The target is a helix-turn-helix type 11 domain-containing protein.

Target sequence: MSFEEAKKIIKAMIKQNNKVSRKDISIKLGVSEKTITRYINEIPSIKYVGWGKYGHWIISQNVPQDVSQNVPRRS

Starting antibody Fv, numbered sequentially along each chain: VH: EVQLQQSGTVLARPGTSVKMSCKASGYTFTDYYIHWVKQRPGQGLEWIGSIYIPNGKTNYKQKFKGKAKLTAVTSASTAYMEVNSLTNEDSAVYYCTRGFNGGILGYWGQGTLVTVSA VL: DIQMTQTTSSLSASLGDRVTIGCRASQDISDYLNWYQQKPDGAVRLLIYYADTLFSGVPSRFSGSGSGTHFSLTISNLEQEDIGTYFCHQDYSPPETFGSGTKLEIK

Modelled complex:
């Protein structure tokens, strides 16, 4: 399974249930939790909010407006 | 690069208040937690609480409720902590940190030394 | 509150040594265990999160292990810059809590 395929599945699982565990994702993809952690770290739009017991995932749609553009004109 | 620049050393008298700052740069300030951590001289680290910058919601360790107040000014990318009714027990270094994922303390300021003496 | 225990308050070791620092949680915290280094000048940095995941920019001679209630940090091939105090920390349930720290000295 390619990383791009894994990324798509991970995002879909989070969209369906934002409290999905790394363990459940690992079972779905047939890989270790450590591998899931590595995959998630390579997806900058995915963040975990709150504490491990009570938290949830978010997928940021405004991951990063490219501030490096240095556009001289606004709006 | 993520940076948290904290305000300078404070010499304070008992019964007064101190408000210290934590200026963030190198990331989108409004996407993350800011946490605060206390360290008394020669002692370990103690979590004070957090502010979730996107909505301003705070969470405090019980002993700091009413003692510490966490705020932020998003237009200045700056978080603040105010500690009231100072005593010798409040003499410490206070760190601000940015959450990485959840409560993982990924990036740390240099600390603010507060010394309370009569 | 979840108590984090580091029974070893200080360690003395030689350059090139392998050292292991233990940490225990008062209840099951899954893998929500993080390790921090505090340098002698007070600077603090994250080393390990999720018990065994190396934070970006941290040398690979640092590694973590454990789950549930028993955790360890291992430093292989000890270097002079590794002098400092090492804290375990849980972010499983608020309030977040730290171990008391283990001071590492190079002899």
């Amino acid at each position: 399974m390619s990383f791009e395929e894994a990324k798509k599945i991970i995002k879909a699982m989070i969209k369906q249930n934002n409290k999905v565990s790394r363990k459940d994702i690992s079972i779905k993809l047939g890989v270790s939790e450590k591998t899931i952690t590595r995959y998630i770290n390579e997806i900058p739009s995915i963040k975990y909010v709150g504490w491990g017991k009570y938290g949830h995932w978010i997928i940021s749609q405004n991951v990063p407006q490219d501030v490096s553009q240095n556009v001289p004109r606004r709006s | 690069e993520v940076q948290l620049q904290q305000s300078g050393t404070v010499l304070a008298r008992p019964g007064t208040s101190v408000k210290m700052s934590c200026k963030a740069s190198g990331y989108t300030f409004t996407d993350y937690y800011i946490h605060w951590v206390k360290q008394r001289p020669g002692q370990g680290l103690e979590w004070i609480g957090s502010i979730y910058i996107p909505n301003g919601k705070t969470n405090y360790k019980q002993k700091f409720k009413g003692k510490a107040k966490l705020t932020a000014v998003t237009s200045a990318s700056t978080a603040y902590m105010e500690v009231n009714s100072l005593t010798n027990e409040d003499s410490a270094v206070y760190y601000c940190t940015r959450g990485f994922n959840g409560g993982i303390l990924g990036y740390w300021g240099q600390g603010t030394l507060v010394t309370v003496s009569a | 509150d979840i108590q984090m225990t580091q029974t070893t308050s200080s360690l003395s070791a030689s350059l090139g040594d392998r050292v292991t620092i233990g940490c225990r949680a008062s209840q099951d915290i899954s893998d929500y265990l993080n390790w921090y280094q505090q340098k002698p000048d007070g600077a603090v940095r994250l080393l390990i999160y999720y018990a065994d995941t190396l934070f970006s920019g941290v040398p690979s001679r640092f590694s973590g292990s454990g789950s549930g209630t028993h955790f360890s940090l291992t430093i292989s091939n000890l270097e002079q810059e590794d002098i400092g105090t090492y804290f375990c920390h849980q972010d499983y349930s608020p309030p977040e809590t730290f171990g008391s720290g283990t001071k590492l000295e190079i002899k």

All structures and binding effects here are computed predictions rather than laboratory measurements.

Q: Light Thr53, in CDR-L2, only grazes target Thr37. Does Thr53→Asn make the antibody a weaker binder?

A: Not weaker; it is predicted to be stronger, and becomes the current lead. Asn53 packs against Thr37, and neighbouring light Asp52 gains a backbone hydrogen bond to target Lys34. The longer polar side chain probably helps seat the loop against this helix.

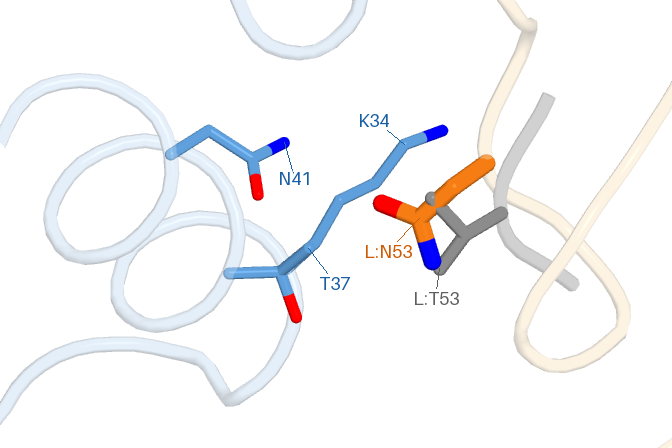
Light Thr53→Asn by target Lys34, Thr37 and Asn41, with the old side chain gray, the new one orange and target residues blue. The close-ups each come from a single predicted structure, whose polar contacts are dashed; some don't hold up in repeat predictions, and the text doesn't count them.

Q: Light Pro94, in CDR-L3, rests against target Trp51 and Tyr54. Would you expect Pro94→Leu to destabilise the complex?

A: Yes, the modelled complex is destabilised. Leucine keeps Trp51 but misses Tyr54, and the pose shifts. Heavy Tyr33 trades target Gly50 for Trp51, while heavy Trp47 loses Trp51. Proline's compact ring may fit this loop better in the current lead.

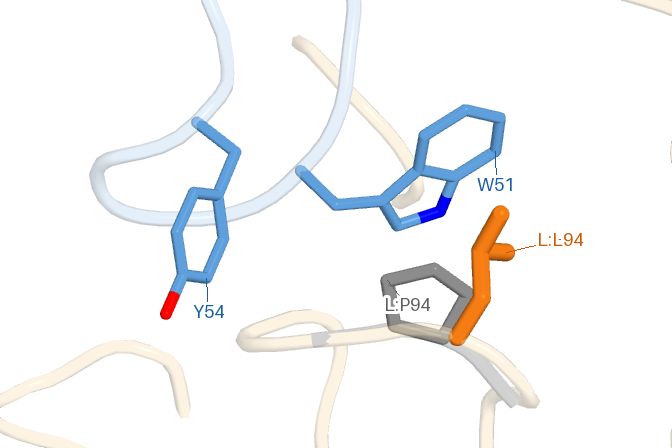
Light Pro94→Leu by target Trp51 and Tyr54.

Q: Light Tyr50 packs on target Arg22 and Thr37, while light Ser56 has no stable contact. If Tyr50→Val and Ser56→Arg were made, would binding suffer?

A: Yes, predicted binding suffers badly. Val50 reaches only Thr37, Arg56 finds no partner, and the antibody shifts. Valine is probably too short to span both target residues, though the two edits cannot be separated.

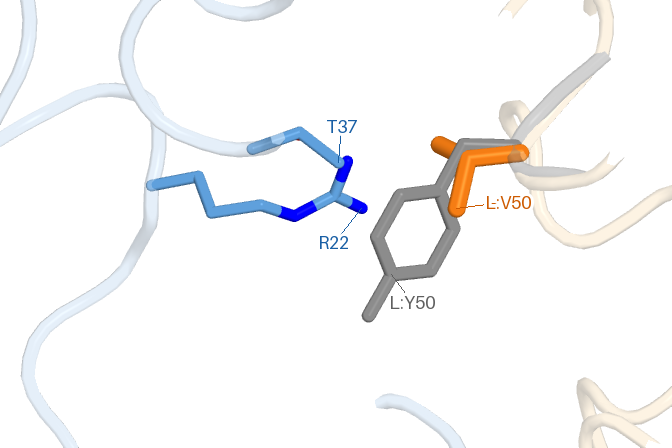
Light Tyr50→Val by target Arg22 and Thr37, with the earlier binder overlaid on the variant's pose.

Q: Heavy Asn101, in CDR-H3, packs on target Tyr48 and hydrogen-bonds to its backbone. Light Asn53 lies against target Thr37, and light Phe55 has no steady partner. Do heavy Asn101→Glu, light Asn53→Ser and light Phe55→Tyr improve recognition?

A: No, predicted recognition is far worse. No reliable pose emerges, so there are no new contacts to interpret. Disturbing two contact points at once may be responsible.

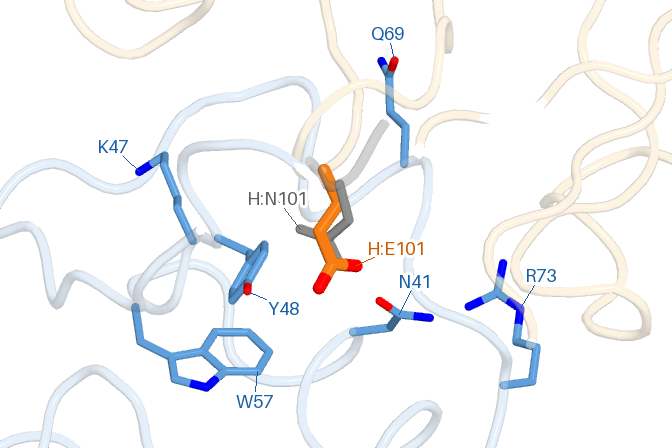
Heavy Asn101→Glu with target Asn41, Lys47, Tyr48, Trp57, Gln69 and Arg73.

Q: Heavy Tyr107, in CDR-H3, makes no lasting contact with the target. Suppose Tyr107→His were present. Would the antibody become a poorer binder?

A: Yes, it is predicted to be poorer. The pose moves, but histidine makes no lasting contact either, so the contacts leave this loss unexplained.

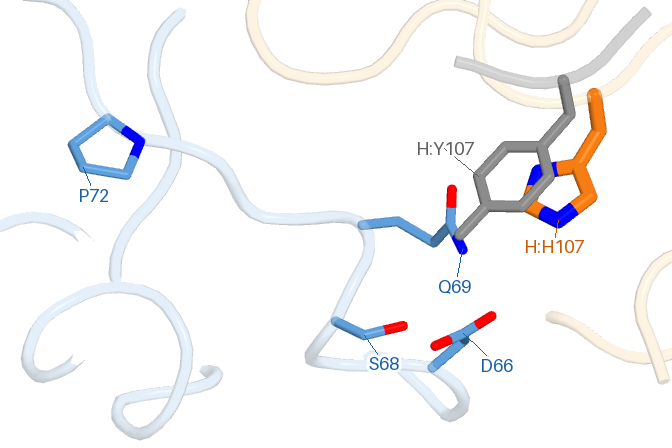
Heavy Tyr107→His with target Asp66, Ser68, Gln69 and Pro72.

Q: Heavy Arg98 has no steady partner, light Tyr32 hydrogen-bonds to target Arg22 and packs on Gly52, and light Pro94 meets target Trp51 and Tyr54. How do heavy Arg98→Lys, light Tyr32→Leu and light Pro94→Leu affect the bound state?

A: The computed bound state is greatly destabilised, with no trustworthy pose. Leu32 cannot supply tyrosine's side-chain hydrogen bond, which may add to the cost already seen for Leu94.

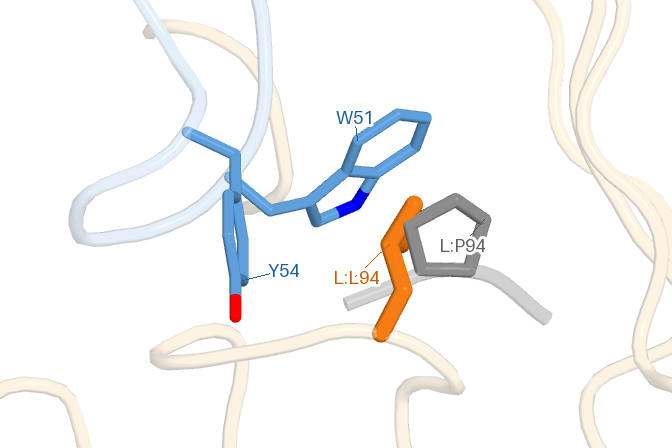
Light Pro94→Leu by target Trp51 and Tyr54.

Q: Light Asn53 sits on target Thr37, and light Pro94 on target Trp51 and Tyr54. Do Asn53→Thr and Pro94→Leu together weaken binding?

A: Yes, predicted binding is much weaker. Thr53 again only brushes Thr37, Leu94 misses Tyr54, and light Tyr92 loses its packing on target Gly52. The drop is larger than with Leu94 alone, which supports the value of Asn53.

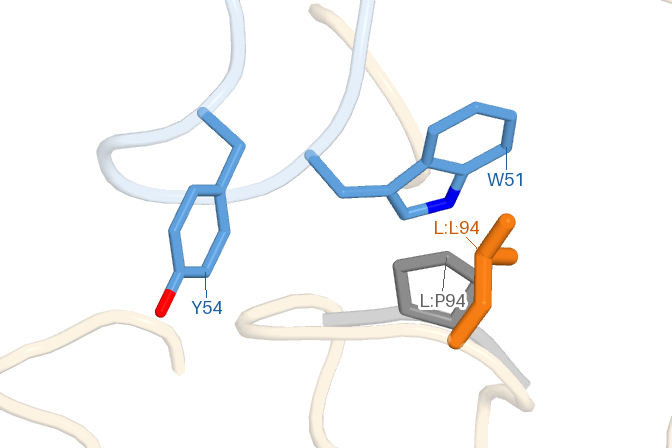
Light Pro94→Leu with target Trp51 and Tyr54.

Q: Heavy Phe100 skims target Asn41, while light Asn53 and Pro94 hold the contacts just described. Would you expect heavy Phe100→Leu, light Asn53→Thr and light Pro94→Leu to destabilise the complex?

A: Yes, the predicted destabilisation is large. The previous round's losses recur, the pose shifts, and Leu100 has no steady contact. The light-chain pair already fares badly, so this says little about position 100.

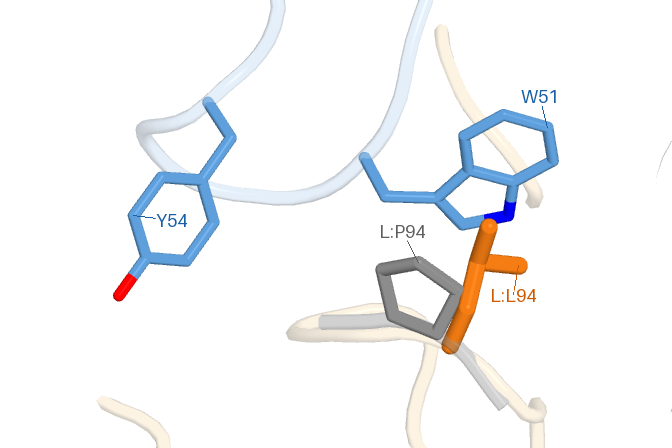
Light Pro94→Leu beside target Trp51 and Tyr54.

Q: Heavy Ser50, in CDR-H2, is only just in touch with target Trp51. If Ser50→Ile were made, would binding suffer?

A: Yes, binding is expected to suffer. Isoleucine does pack on Trp51, but the antibody moves: heavy Tyr33 loses its packing and hydrogen bond with target Gly50, and heavy Tyr32 leaves target Lys47. The branched side chain probably crowds the space around Trp51, costing more than it adds.

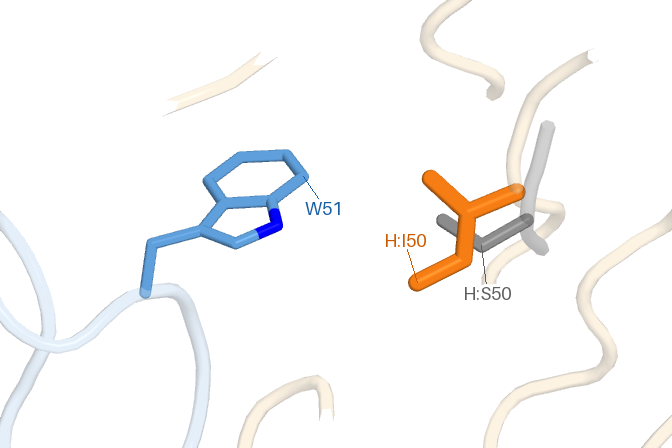
Heavy Ser50→Ile by target Trp51.

Q: Light Glu96 packs on target Trp51 and hydrogen-bonds to it, whereas light Leu54 and Phe55 have no stable contacts. Do Leu54→Arg, Phe55→Tyr and Glu96→Arg improve recognition?

A: No, computed recognition worsens sharply, and the pose is uncertain. Arginine cannot accept a hydrogen bond as glutamate does, and extra positive charge may suit this lysine-rich target poorly. No single edit can be blamed.

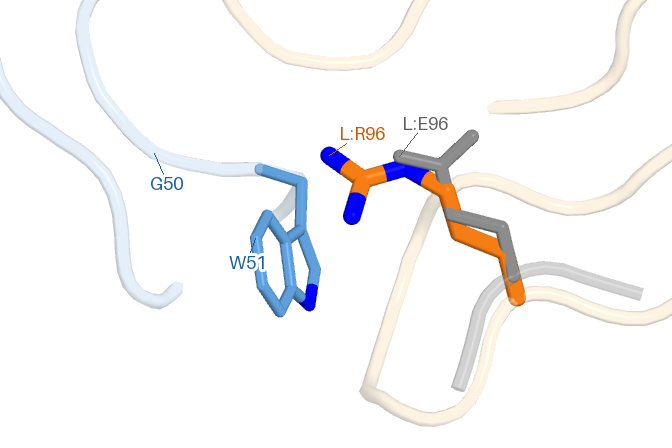
Light Glu96→Arg by target Gly50 and Trp51.

Q: Suppose light Phe55, which lacks a steady partner, and light Glu96, which holds target Trp51, are edited as Phe55→Tyr and Glu96→Met. Would the antibody become a poorer binder?

A: Yes, a far poorer one by prediction. Tyr55 stays unengaged, and Met96 packs on Trp51 without the hydrogen bond. Heavy Tyr33, His35 and Ser50 gain packing on Trp51, but heavy Asn59 loses it and heavy Asn101 releases target Tyr48. Both replacements for Glu96 suggest that its hydrogen bond matters, although both come with Tyr55.

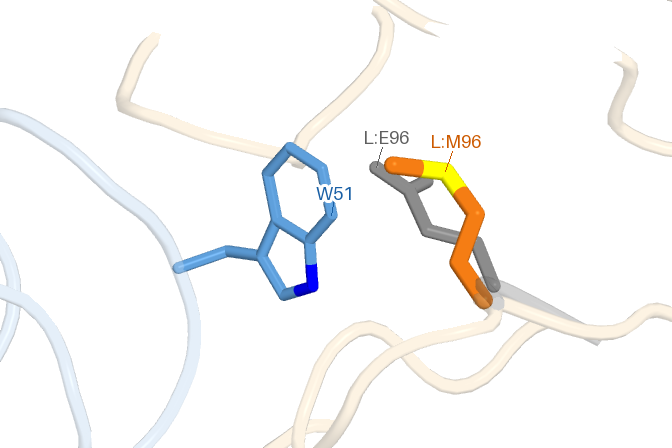
Light Glu96→Met by target Trp51.

Q: Heavy Gly102 pairs backbone to backbone with target Tyr48, heavy Arg98 has no lasting contact, and light Pro94 meets target Trp51 and Tyr54. How would you characterise the impact of heavy Arg98→Lys, heavy Gly102→Asn and light Pro94→Thr?

A: The modelled bound state is severely destabilised, leaving no dependable pose. Glycine may be what lets CDR-H3 lie so close to the target's strand, but the other edits cloud that inference.

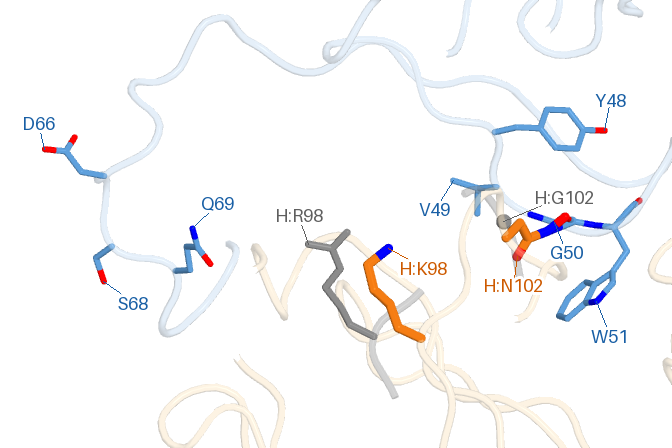
Heavy Gly102→Asn and Arg98→Lys with target Tyr48, Val49, Gly50, Trp51, Asp66, Ser68 and Gln69.

Q: Light Asp31, in CDR-L1, forms a salt bridge with target Arg22 but sits near the like charge of target Glu33. Does Asp31→Ser make a weaker binder?

A: Yes, a much weaker one is predicted. Serine makes no steady contact, the pose shifts, and light Tyr92 loses its packing on target Gly52 and its backbone bond to Lys53. The salt bridge apparently outweighs any repulsion from Glu33.

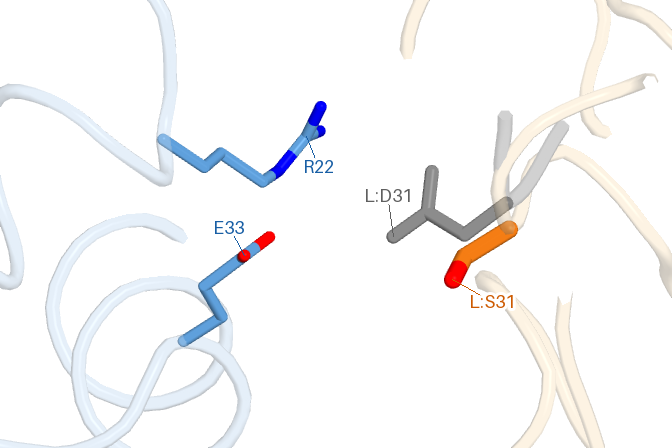
Light Asp31→Ser by target Arg22 and Glu33.

Q: Heavy Asp31 forms a salt bridge with target Lys47, heavy Asn101 holds target Tyr48, and light Pro94 meets target Trp51 and Tyr54. Would you expect heavy Asp31→Glu, heavy Asn101→Tyr and light Pro94→Leu to destabilise the complex?

A: No, the complex is predicted to be stabilised, and all three edits enter the current lead. Glu31 keeps the salt bridge and also packs on Lys47. Tyr101 gives up the backbone bond, but its ring packs against target Ile40, Tyr48 and Trp57, and it hydrogen-bonds to target Asn41, which light Tyr49 releases as the pose shifts.

Leu94 again misses Tyr54. Since it is unfavourable alone, the heavy-chain edits probably supply the gain. An aromatic ring on that hydrophobic patch is an appealing explanation, but Tyr101 is not tested by itself.

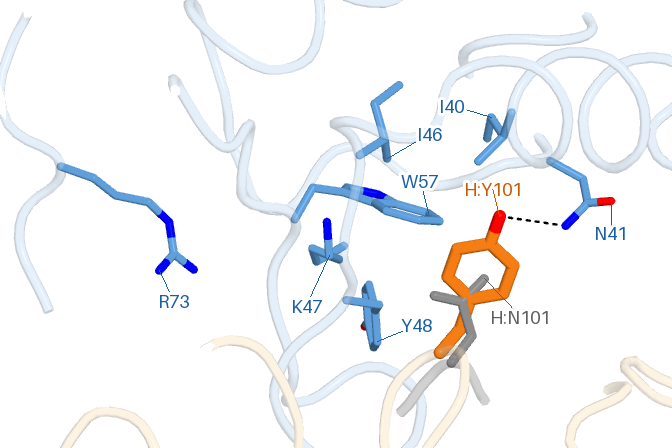
Heavy Asn101→Tyr with target Ile40, Asn41, Ile46, Lys47, Tyr48, Trp57 and Arg73.

Q: Heavy Glu31 now packs and pairs with target Lys47, while heavy Gly106 has no stable contact. If Glu31→Asp and Gly106→Asp were made, would binding suffer?

A: Yes, computed binding suffers greatly. Asp31 keeps both interactions and Asp106 finds no partner. Heavy Tyr32 leaves Lys47, but other contacts appear, so the interface does not readily explain the drop. Replacing glycine may strain CDR-H3.

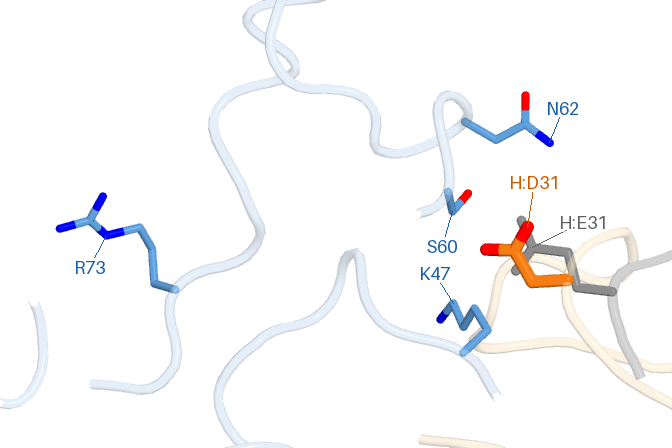
Heavy Glu31→Asp with target Lys47, Ser60, Asn62 and Arg73.

Q: Heavy Tyr33 packs on target Val49 and Trp51 and hydrogen-bonds to the Gly50 backbone. Light Asp31 pairs with target Arg22, and light Ser93 brushes Trp51. Do heavy Tyr33→Trp, light Asp31→Ser and light Ser93→Arg improve recognition?

A: No, predicted recognition is far worse, with no credible pose. Ser31 is already costly on its own, so the effects of Trp33 and Arg93 remain unknown.

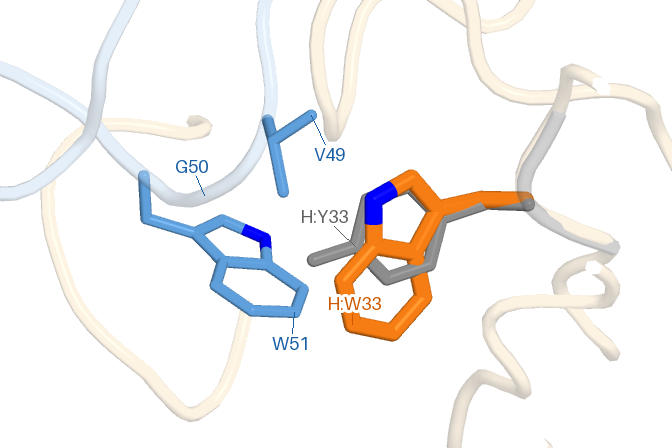
Heavy Tyr33→Trp by target Val49, Gly50 and Trp51, with the variant overlaid on the earlier design's pose.

Q: Heavy Asn59, in CDR-H2, lies against target Trp51, and light Ser30 has no steady partner. Suppose heavy Asn59→Pro and light Ser30→Asp were present. Would the antibody become a poorer binder?

A: No, it is predicted to be better, and both edits join the current lead. Pro59 keeps the Trp51 contact, heavy Ser50 now packs there too, and heavy Tyr32 gains a hydrogen bond to target Lys47. Asp30 makes no stable contact. Proline's ring may suit the tryptophan, or the added negative charge may help from a distance; the round cannot tell these apart.

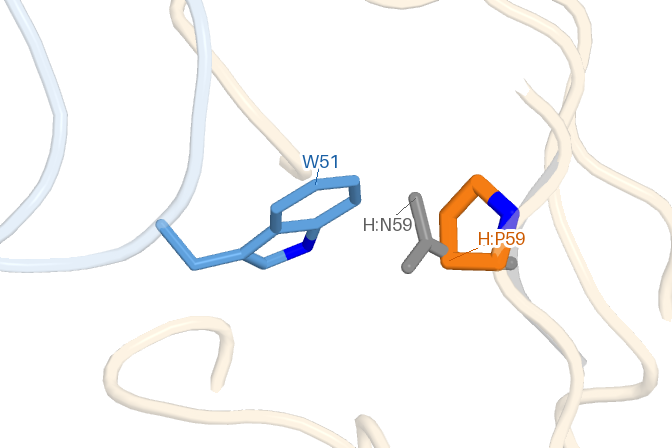
Heavy Asn59→Pro by target Trp51.

That design is the best overall, with a confidently modelled interface and far better predicted binding than the start. It carries heavy Asp31→Glu, Asn59→Pro and Asn101→Tyr, and light Ser30→Asp, Thr53→Asn and Pro94→Leu.

Final sequence: VH: EVQLQQSGTVLARPGTSVKMSCKASGYTFTEYYIHWVKQRPGQGLEWIGSIYIPNGKTPYKQKFKGKAKLTAVTSASTAYMEVNSLTNEDSAVYYCTRGFYGGILGYWGQGTLVTVSA VL: DIQMTQTTSSLSASLGDRVTIGCRASQDIDDYLNWYQQKPDGAVRLLIYYADNLFSGVPSRFSGSGSGTHFSLTISNLEQEDIGTYFCHQDYSLPETFGSGTKLEIK

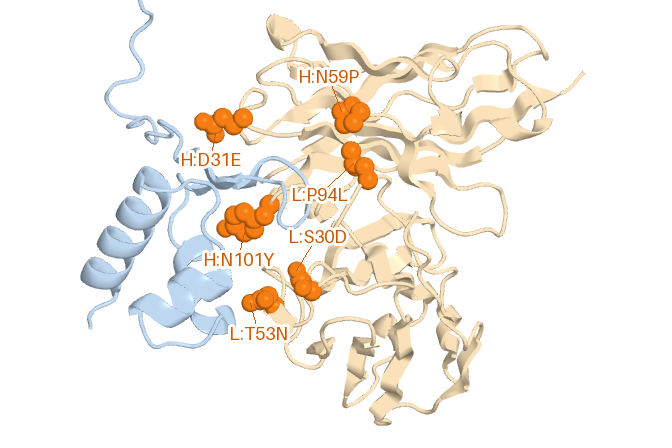
The whole final complex, with the target pale blue, the binder pale orange and side chains that differ from the start as orange spheres.

The predictions favour a binder that surrounds target Trp51 without crowding it: heavy Tyr33, a small heavy Ser50, heavy Pro59 and the hydrogen-bonding light Glu96. Light Leu94 sits there too, but appears tolerated rather than helpful. They also favour acidic partners for the target's basic residues, with light Asp31 on Arg22 and heavy Glu31, backed by Tyr32, on Lys47.

The best design lays aromatic heavy Tyr101 across target Ile40, Tyr48 and Trp57, and covers target Thr37 with light Tyr49, Tyr50 and Asn53. Backbone hydrogen bonds tie heavy Gly102 to target Tyr48, and light Asp91 and Tyr92 to target Gly52.

The clearest things to avoid, by these predictions, are removing the light Asp31 charge, putting branched bulk at heavy 50 and returning light 53 to threonine. Combined edits also argue, less firmly, against replacing light Glu96, the light-chain contact tyrosines or the CDR-H3 glycines. Even a position with no steady contact, such as heavy Tyr107, can be costly to change.